The starting design was a 78-residue minibinder that laid two β-strands against the N-terminal stretch of its target, inorganic pyrophosphatase from Salmonella typhimurium.

Target: SLLNVPAGKELPEDIYVVIEIPANADPIKYEVDKESGALFVDRFMSTAMFYPCNYGYINHTLSLDGDPVDVLVPTPYPLQPGAVIRCRPVGVLKMTDESGEDAKLVAVPHTKLSKEYDHIKDVNDLPELLKAQITHFFEHYKDLEKGKWVKVDGWDNAEAAKAEIVASFERAAKK

Starting design: DDDYRILYFRSGSGRIRPFTLRADGAVDDDDYDEFRAFLERELRAGAPSRDVALAARIARRYRDRREFVLALLRALRR

In silico complex, binder last:
């Protein structure tokens, strides 16, 4: 069951990301139900914007917005919803929305899965167009939803991403 | 739920690792070794938590990996 996926092999450097939404997917917000472990359609997004990257979460974490911490994972092909991928974090996009502070981590496939991402060690090694696409997506994907907004605050490095993983893990452990 | 419990512990490097307790007693050898080392470190530090002390007592009683996992899982289900 997806409910039993560990947060990783060794936090914060070696994590498992549960993918909910494939890279370049239609704007359907899939979400793993915390009680059943099944993949539900949460909603159809109002904007006609593809998700720019595989999008998922780290199990057994709790971000400040009340959900597990969100992670984007670039891969050579879109991943199936429900897939679990072993990753290492390389950056974090910080933002504020109508519900408060939020963070979207970026992690790459772990070297044990693929060596093609070994050259990406930190946020500045990520392709600039990819970062721009992610920023643009999150700034605008709620534009047609009344009362919802996003202000992107900026990118931070791999050490900040790892700190957020540990903080969110510890927050979940207290709950 | 009946088949799994995941315990998280800090390795010697300070990183957070899972130790998965399966109802069939199956365990990854490296995870087991790291968890046993963790228990020894906590005991040497001289003030183990209640849960660590419990796990350490079970570890002394059950040398077999499978038996240790089953006994610990049973103890934690209470």
């Amino acid at each position: 069951s997806l409910l039993n996926v560990p947060a990783g092999k060794e936090l914060p450097e070696d994590i498992y990301v549960v993918i909910e939404i494939p890279a370049n997917a239609d704007p359907i917000k899939y979400e793993v139900d915390k009680e059943s472990g099944a993949l539900f359609v949460d909603r159809f997004m109002s904007t006609a914007m593809f998700y720019p990257c595989n999008y998922g979460y780290i199990n057994h974490t709790l971000s400040l917005d009340g959900d597990p911490v969100d992670v984007l994972v670039p891969t050579p092909y879109p991943l199936q919803p429900g897939a679990v991928i072993r990753c290492r974090p390389v950056g974090v996009l910080k933002m504020t929305d109508e519900s408060g502070e939020d963070a979207k981590l970026v992690a790459v496939p772990h070297t044990k899965l693929s060596k093609e991402y070994d050259h990406i060690k930190d946020v500045n090694d990520l392709p600039e167009l990819l970062k721009a696409q992610i920023t643009h997506f999150f700034e605008h994907y709620k534009d047609l939803e009344k009362g919802k907004w996003v202000k992107v605050d900026g990118w931070d490095n791999a050490e900040a991403a790892k700190a957020e993983i540990v903080a969110s893990f510890e927050r979940a452990a207290k709950k | 739920d009946d088949d799994y419990r995941i315990l998280y512990f800090r390795s010697g490097s300070g990183r957070i690792r899972p130790f998965t307790l399966r109802a069939d007693g199956a365990v990854d050898d490296d995870d087991y070794d790291e968890f046993r080392a963790f228990l020894e470190r906590e005991l040497r530090a001289g003030a183990p938590s209640r849960d660590v002390a419990l796990a350490a007592r079970i570890a002394r009683r059950y040398r077999d990996r499978r038996e240790f996992v089953l006994a610990l899982l049973r103890a934690l289900r209470r």

On the binder's first strand, Tyr4 and Ile6 rested against target Asn4 and Pro6, Tyr8 lay among target Ala7, His60 and Phe169, and Arg10 paired with target Glu170. The second strand, from Arg15 to Pro18, ran alongside target Gly8 to Glu13. All structures and effects described here were computed, not measured.

The first mutant combined Thr20Val and Phe35Leu, at positions without lasting target contact. It was expected to be a stronger binder and became the parent. Val20 now met target Pro6, although Arg15 and Arg17 lost some packing. Replacing a hydroxyl with a methyl plausibly suited the nonpolar proline ring, but Leu35 may also have contributed.

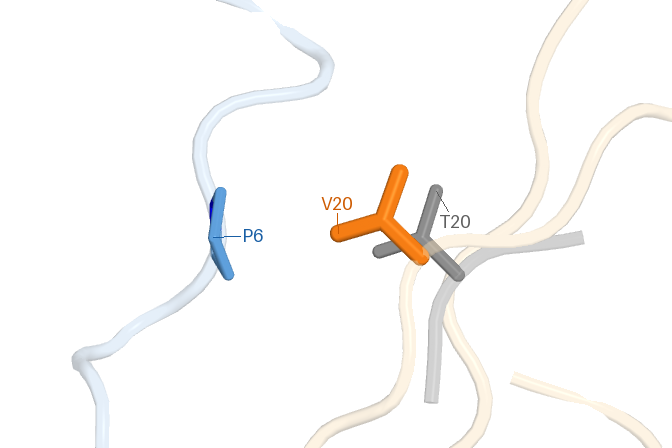
Thr20Val beside target Pro6, with the old side chain gray, the new one orange and the target blue. These views use one predicted model apiece and draw its polar contacts as dashes; the text follows the consensus of the predictions, so the two can differ.

Ile6Asp, Ile16Leu and Pro18Ala altered residues touching, respectively, target Asn4 and Pro6; Leu11 and Phe169; and Pro6, Gly8 and Lys9. The model made binding far less likely and found no reliable placement. A charge beside target Pro6 was one possible cause.

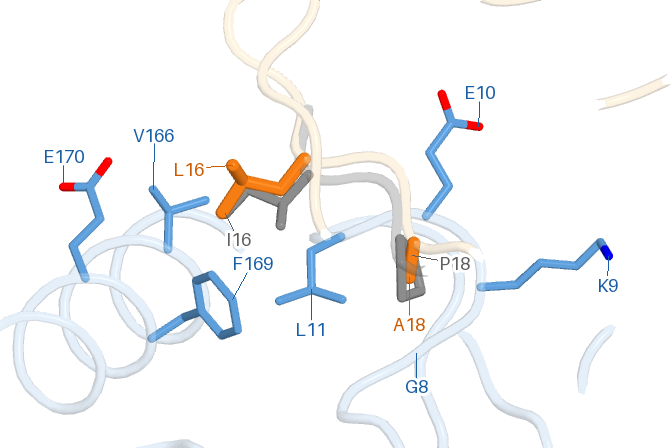
Ile16Leu and Pro18Ala with target Gly8, Lys9, Leu11 and Phe169.

Asp1Asn, Arg15Phe and Arg78Ser changed a free terminus, an arginine salt-bridged to target Glu10 and Glu13, and another touching target Ala173. A weaker binder was expected. Asn1 reached target Asn4 and Phe15 still lay against Glu10, but the salt bridges and the Ala173 contact were gone, probably outweighing the gain.

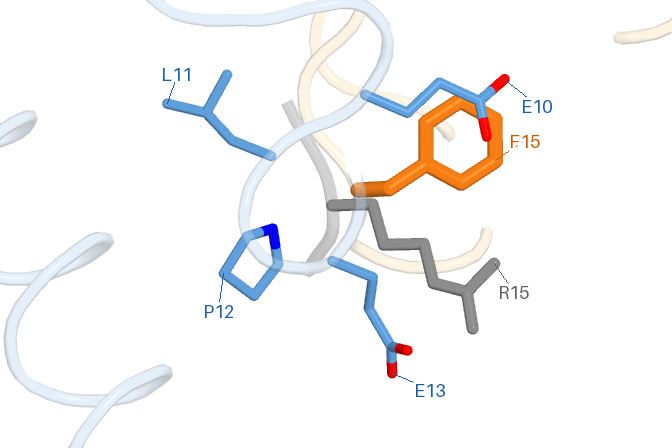
Arg15Phe with target Glu10 and Glu13.

Ile6Met, Tyr8Met and Pro18Tyr replaced two neighbors of target Pro6 and the tyrosine that hydrogen-bonded to target His60 and the Ala7 backbone. Together they were expected to hurt badly, and no dependable complex emerged. Methionine could not reproduce the tyrosine's hydroxyl, while Tyr18 may have crowded the site.

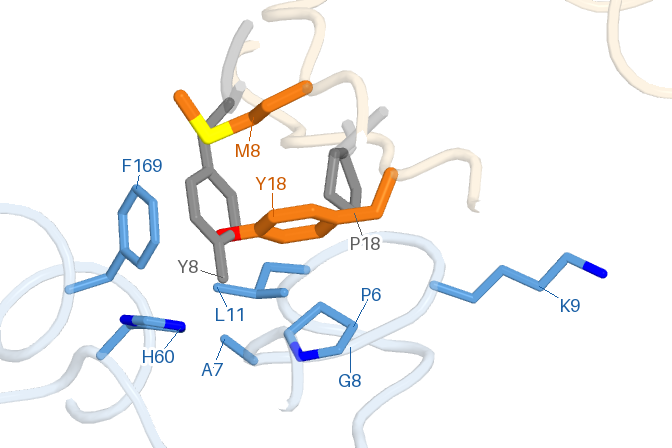
Pro18Tyr and Tyr8Met with target Pro6, Ala7, His60 and Phe169.

Tyr8Glu, Arg10His and Arg15Gln exchanged that same tyrosine and the arginines paired with target Glu170, Glu10 and Glu13. This mutant was far less likely to bind, by the model, and its position was uncertain. Adding an acid while removing two positive charges presumably suited this acidic surface poorly.

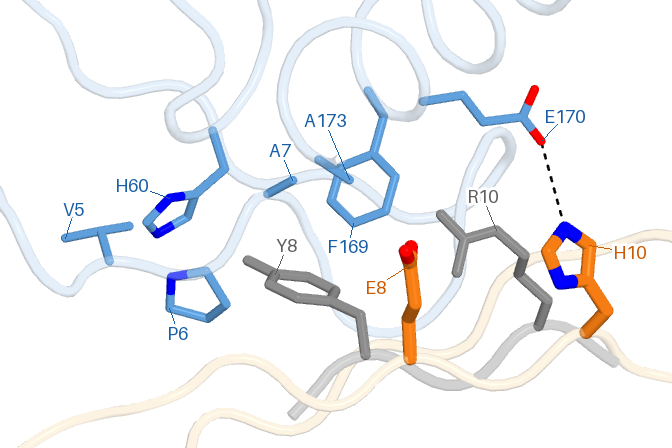
Tyr8Glu and Arg10His with target His60, Phe169 and Glu170.

Tyr8Phe, Arg15His and Arg17Gln involved the partner of target His60, the arginine bridging target Glu10 and Glu13, and one grazing target Lys9. The expectation was a much weaker binder, with no trustworthy arrangement. Phenylalanine kept the ring without its hydrogen-bonding hydroxyl, though the lost charges could equally have been responsible.

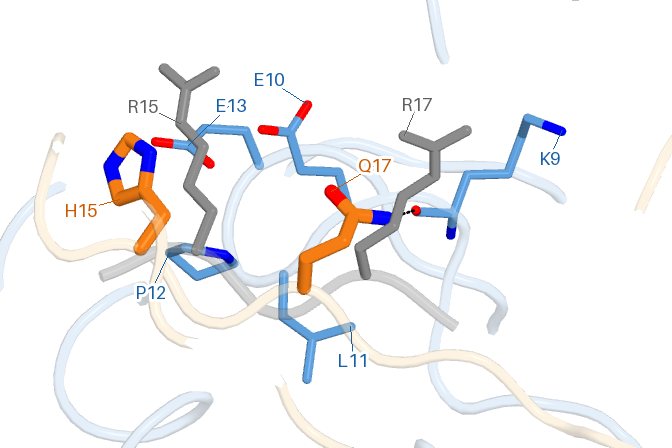
Arg15His and Arg17Gln with target Lys9, Glu10 and Glu13.

Next came Arg10Lys, Ile16Met and Pro18Glu, at the contacts with target Glu170, with Leu11 and Phe169, and with Pro6, Gly8 and Lys9. Binding became far less likely in the model, which could not settle on a complex. The first two mutations conserved chemical character, so suspicion fell on the carboxylate placed near the target backbone.

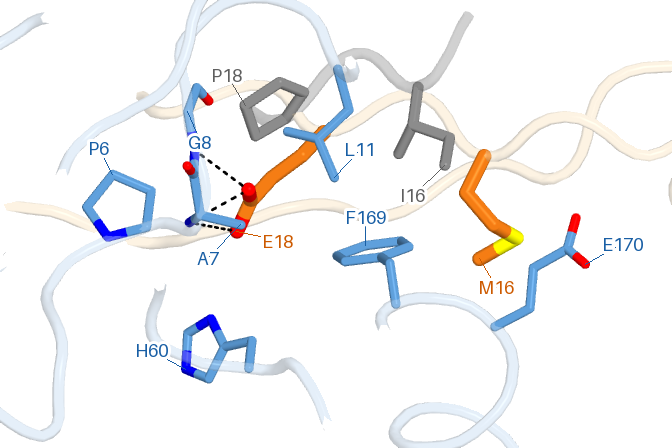
Pro18Glu and Ile16Met with target Pro6, Gly8, Leu11 and Phe169.

Pro18Glu appeared again with Asp2Glu and Arg15Lys, where the old residues brushed target Asn4 and bridged target Glu10 and Glu13. This set too was expected to hurt greatly, leaving the placement unresolved. Both accompanying mutations preserved charge, strengthening the case against Glu18 without isolating it.

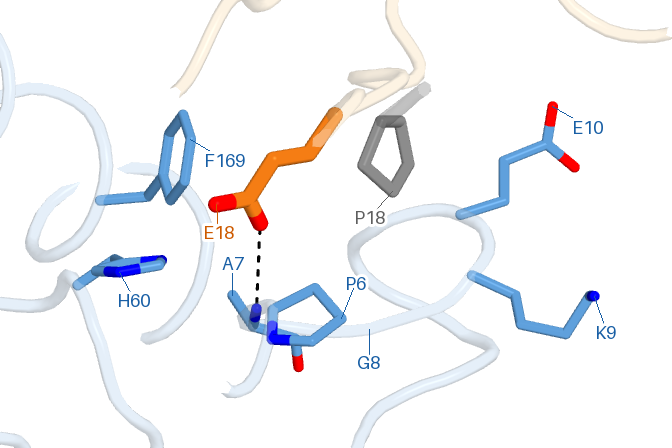
Pro18Glu with target Pro6, Gly8 and Lys9.

Asp2Phe and Arg17His replaced residues that only skimmed target Asn4 and Lys9. The mutant was expected to be a weaker binder. Phe2 found no steady partner, His17 leaned on target Glu10, and Arg15 gained packing against target Glu13. These contacts did not explain the decline.

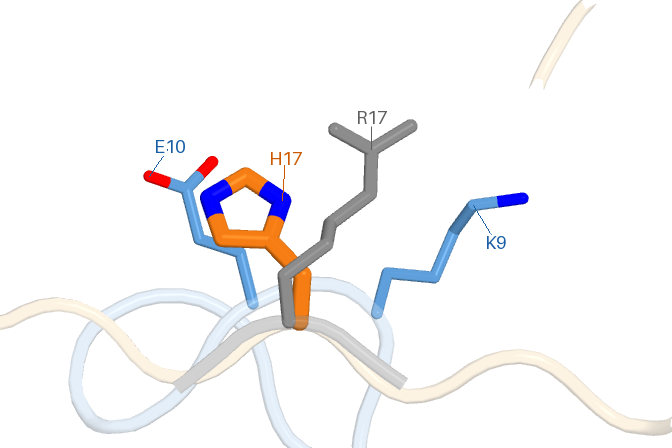
Arg17His with target Lys9 and Glu10.

Pro18Ala, Ala53Arg and Glu67Ala changed the proline lying against target Pro6, Gly8 and Lys9, plus two helical residues outside the interface. By the model this mutant was far more likely to bind, and it became the parent. Ala18 traded the proline's packing for a backbone hydrogen bond with target Lys9, and Arg17 regained target Glu10. Unlike proline, alanine has an amide hydrogen to donate, which probably extended the strand pairing between the proteins. Arg53 and Ala67 stayed off the target but may have helped indirectly. The earlier setback involving Pro18Ala now pointed toward Ile6Asp or Ile16Leu.

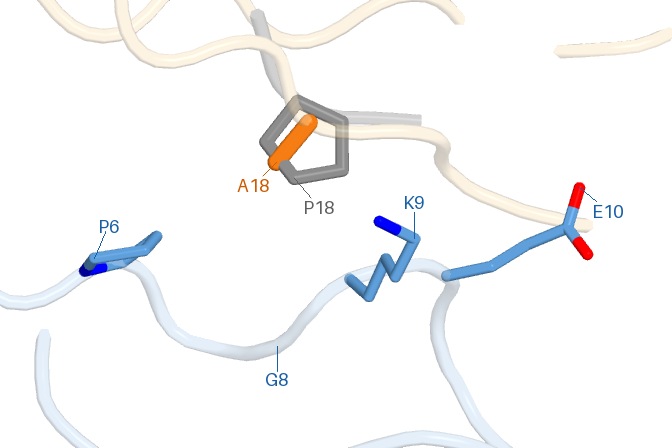
Pro18Ala with target Pro6, Gly8, Lys9 and Glu10.

Ile6Phe, at the contact with target Asn4 and Pro6, came with Arg44Asp and Asp64Ser outside the interface. A much weaker binder was expected. Phe6 additionally reached target Val5 and His60, while Asp1 lost a backbone hydrogen bond to target Asn4. The larger ring may have disturbed the fit despite touching more, although the other mutations could have mattered.

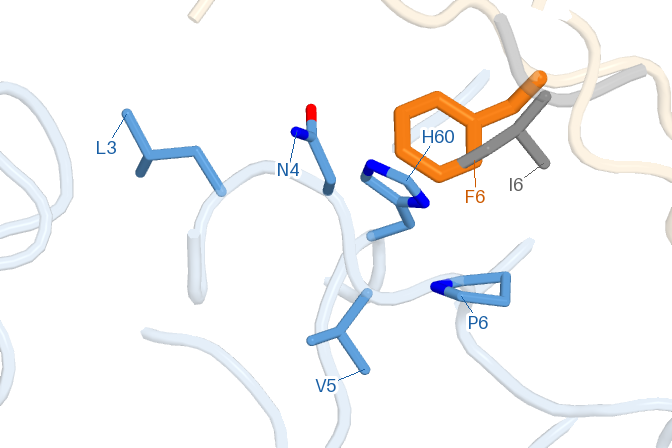
Ile6Phe with target Asn4, Val5, Pro6 and His60.

Tyr8Val, Arg15Met and Arg78His replaced the ring against target His60 and Phe169, a neighbor of target Glu10, and a terminus by now free of the target. They were expected to hurt severely, and the model gave no credible placement. Valine was probably too short for the tyrosine's site and lacked its hydroxyl.

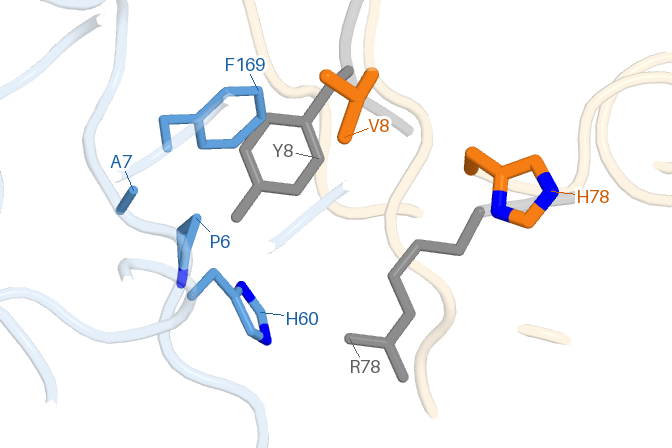
Tyr8Val and Arg78His, laid onto the parent's pose, with target Ala7, His60 and Phe169.

Tyr4Phe, Ile6Trp and Arg17Tyr altered a glancing contact with target Asn4, the packing against target Asn4 and Pro6, and a contact with target Glu10. The model judged binding far less likely and left the geometry uncertain. As with phenylalanine, an aromatic ring at binder position 6 may have been too bulky.

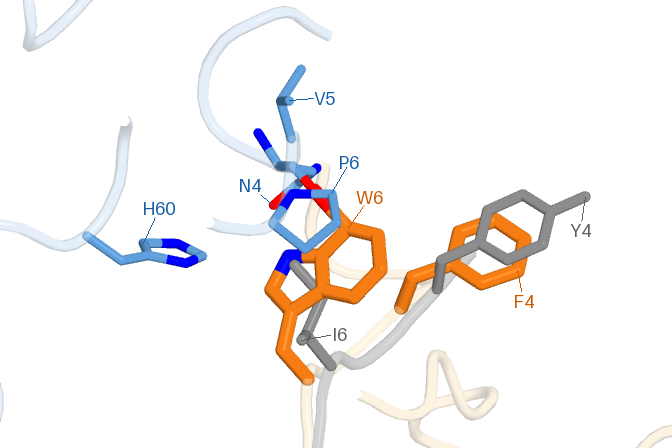
Ile6Trp and Tyr4Phe with target Asn4, Pro6 and His60.

Tyr4His, Val27Ile and Val52Ala changed the tyrosine grazing target Asn4 and two valines outside the interface. The mutant was expected to be a stronger binder and took over as parent. His4 made a backbone hydrogen bond with target Asn4. A smaller ring perhaps let the strand settle closer, though the valine replacements may have acted through the fold.

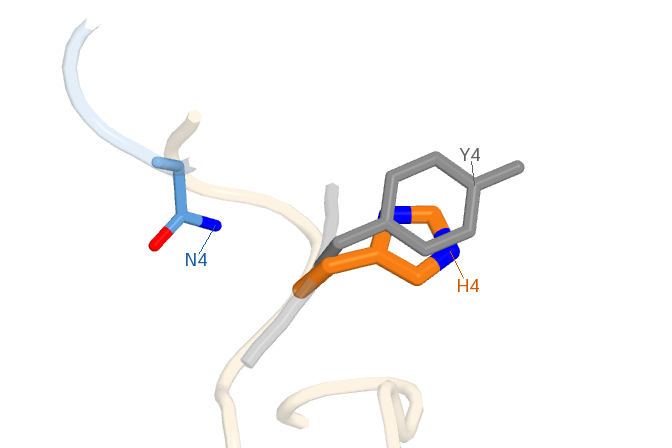
Tyr4His with target Asn4.

Arg10Gln, Arg15Gln and Arg77Leu replaced the arginines salt-bridged to target Glu170 and Glu10, and a third with no steady partner. This mutant was less likely to bind, by the model. Gln10 hydrogen-bonded to target Glu170, while Gln15 touched target Glu10 and hydrogen-bonded to Glu13. Neutral hydrogen bonds apparently did not make up for charge pairing.

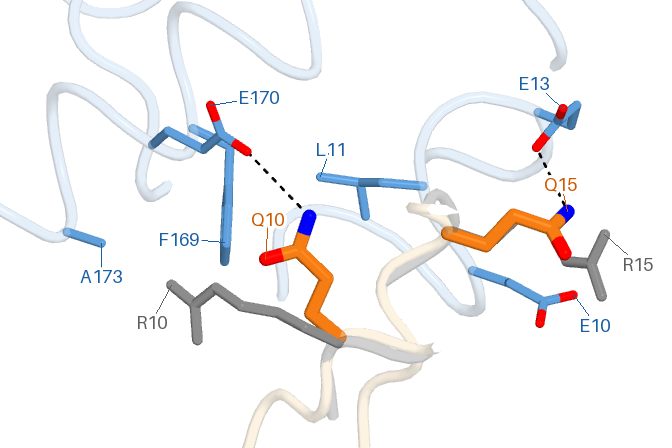
Arg15Gln and Arg10Gln with target Glu10, Glu13 and Glu170.

Asp1Glu and Arg17Tyr changed a residue brushing target Ser1 and Asn4 and another resting on target Glu10. They were expected to make little difference, and the parent was kept. Tyr17 both touched and hydrogen-bonded to target Glu10, and Asp2 met target Asn4, but Glu1 came free and Val20 lost target Pro6. Gains and losses may have cancelled. Tolerance of Tyr17 here also made Ile6Trp a likelier culprit in the earlier mutant containing both.

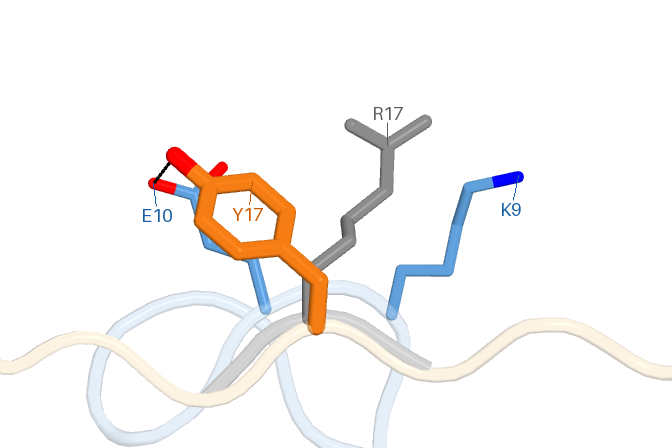
Arg17Tyr with target Lys9 and Glu10.

The best design therefore carried Tyr4His, Pro18Ala, Thr20Val, Val27Ile, Phe35Leu, Val52Ala, Ala53Arg and Glu67Ala. Its interface was confidently predicted, and it was expected to be a far stronger binder than the starting design.

Final design: DDDHRILYFRSGSGRIRAFVLRADGAIDDDDYDELRAFLERELRAGAPSRDARLAARIARRYRDRRAFVLALLRALRR

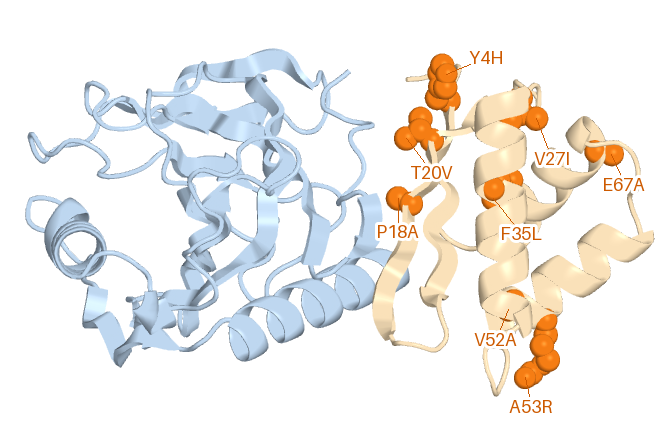
The final complex, with the target pale blue, the binder pale orange and side chains differing from the start as orange spheres.

The predictions favored a binder strand paired with the target backbone, Ile16 to target Leu11 and Ala18 to target Lys9, with a small residue able to donate a backbone hydrogen bond at position 18. Around it they favored moderate aliphatic side chains, Ile6 and Val20, against target Pro6; Tyr8, offering a ring and a hydroxyl to target Ala7, His60 and Phe169; His4 beside target Asn4; and Arg10 and Arg15 facing the target's glutamates. Binder position 17 accommodated arginine or tyrosine. Although mutations always came in groups, the predictions argued against acids at binder positions 6, 8 and 18, aromatic bulk at 6 or 18, replacing Tyr8, and neutralizing Arg10 or Arg15.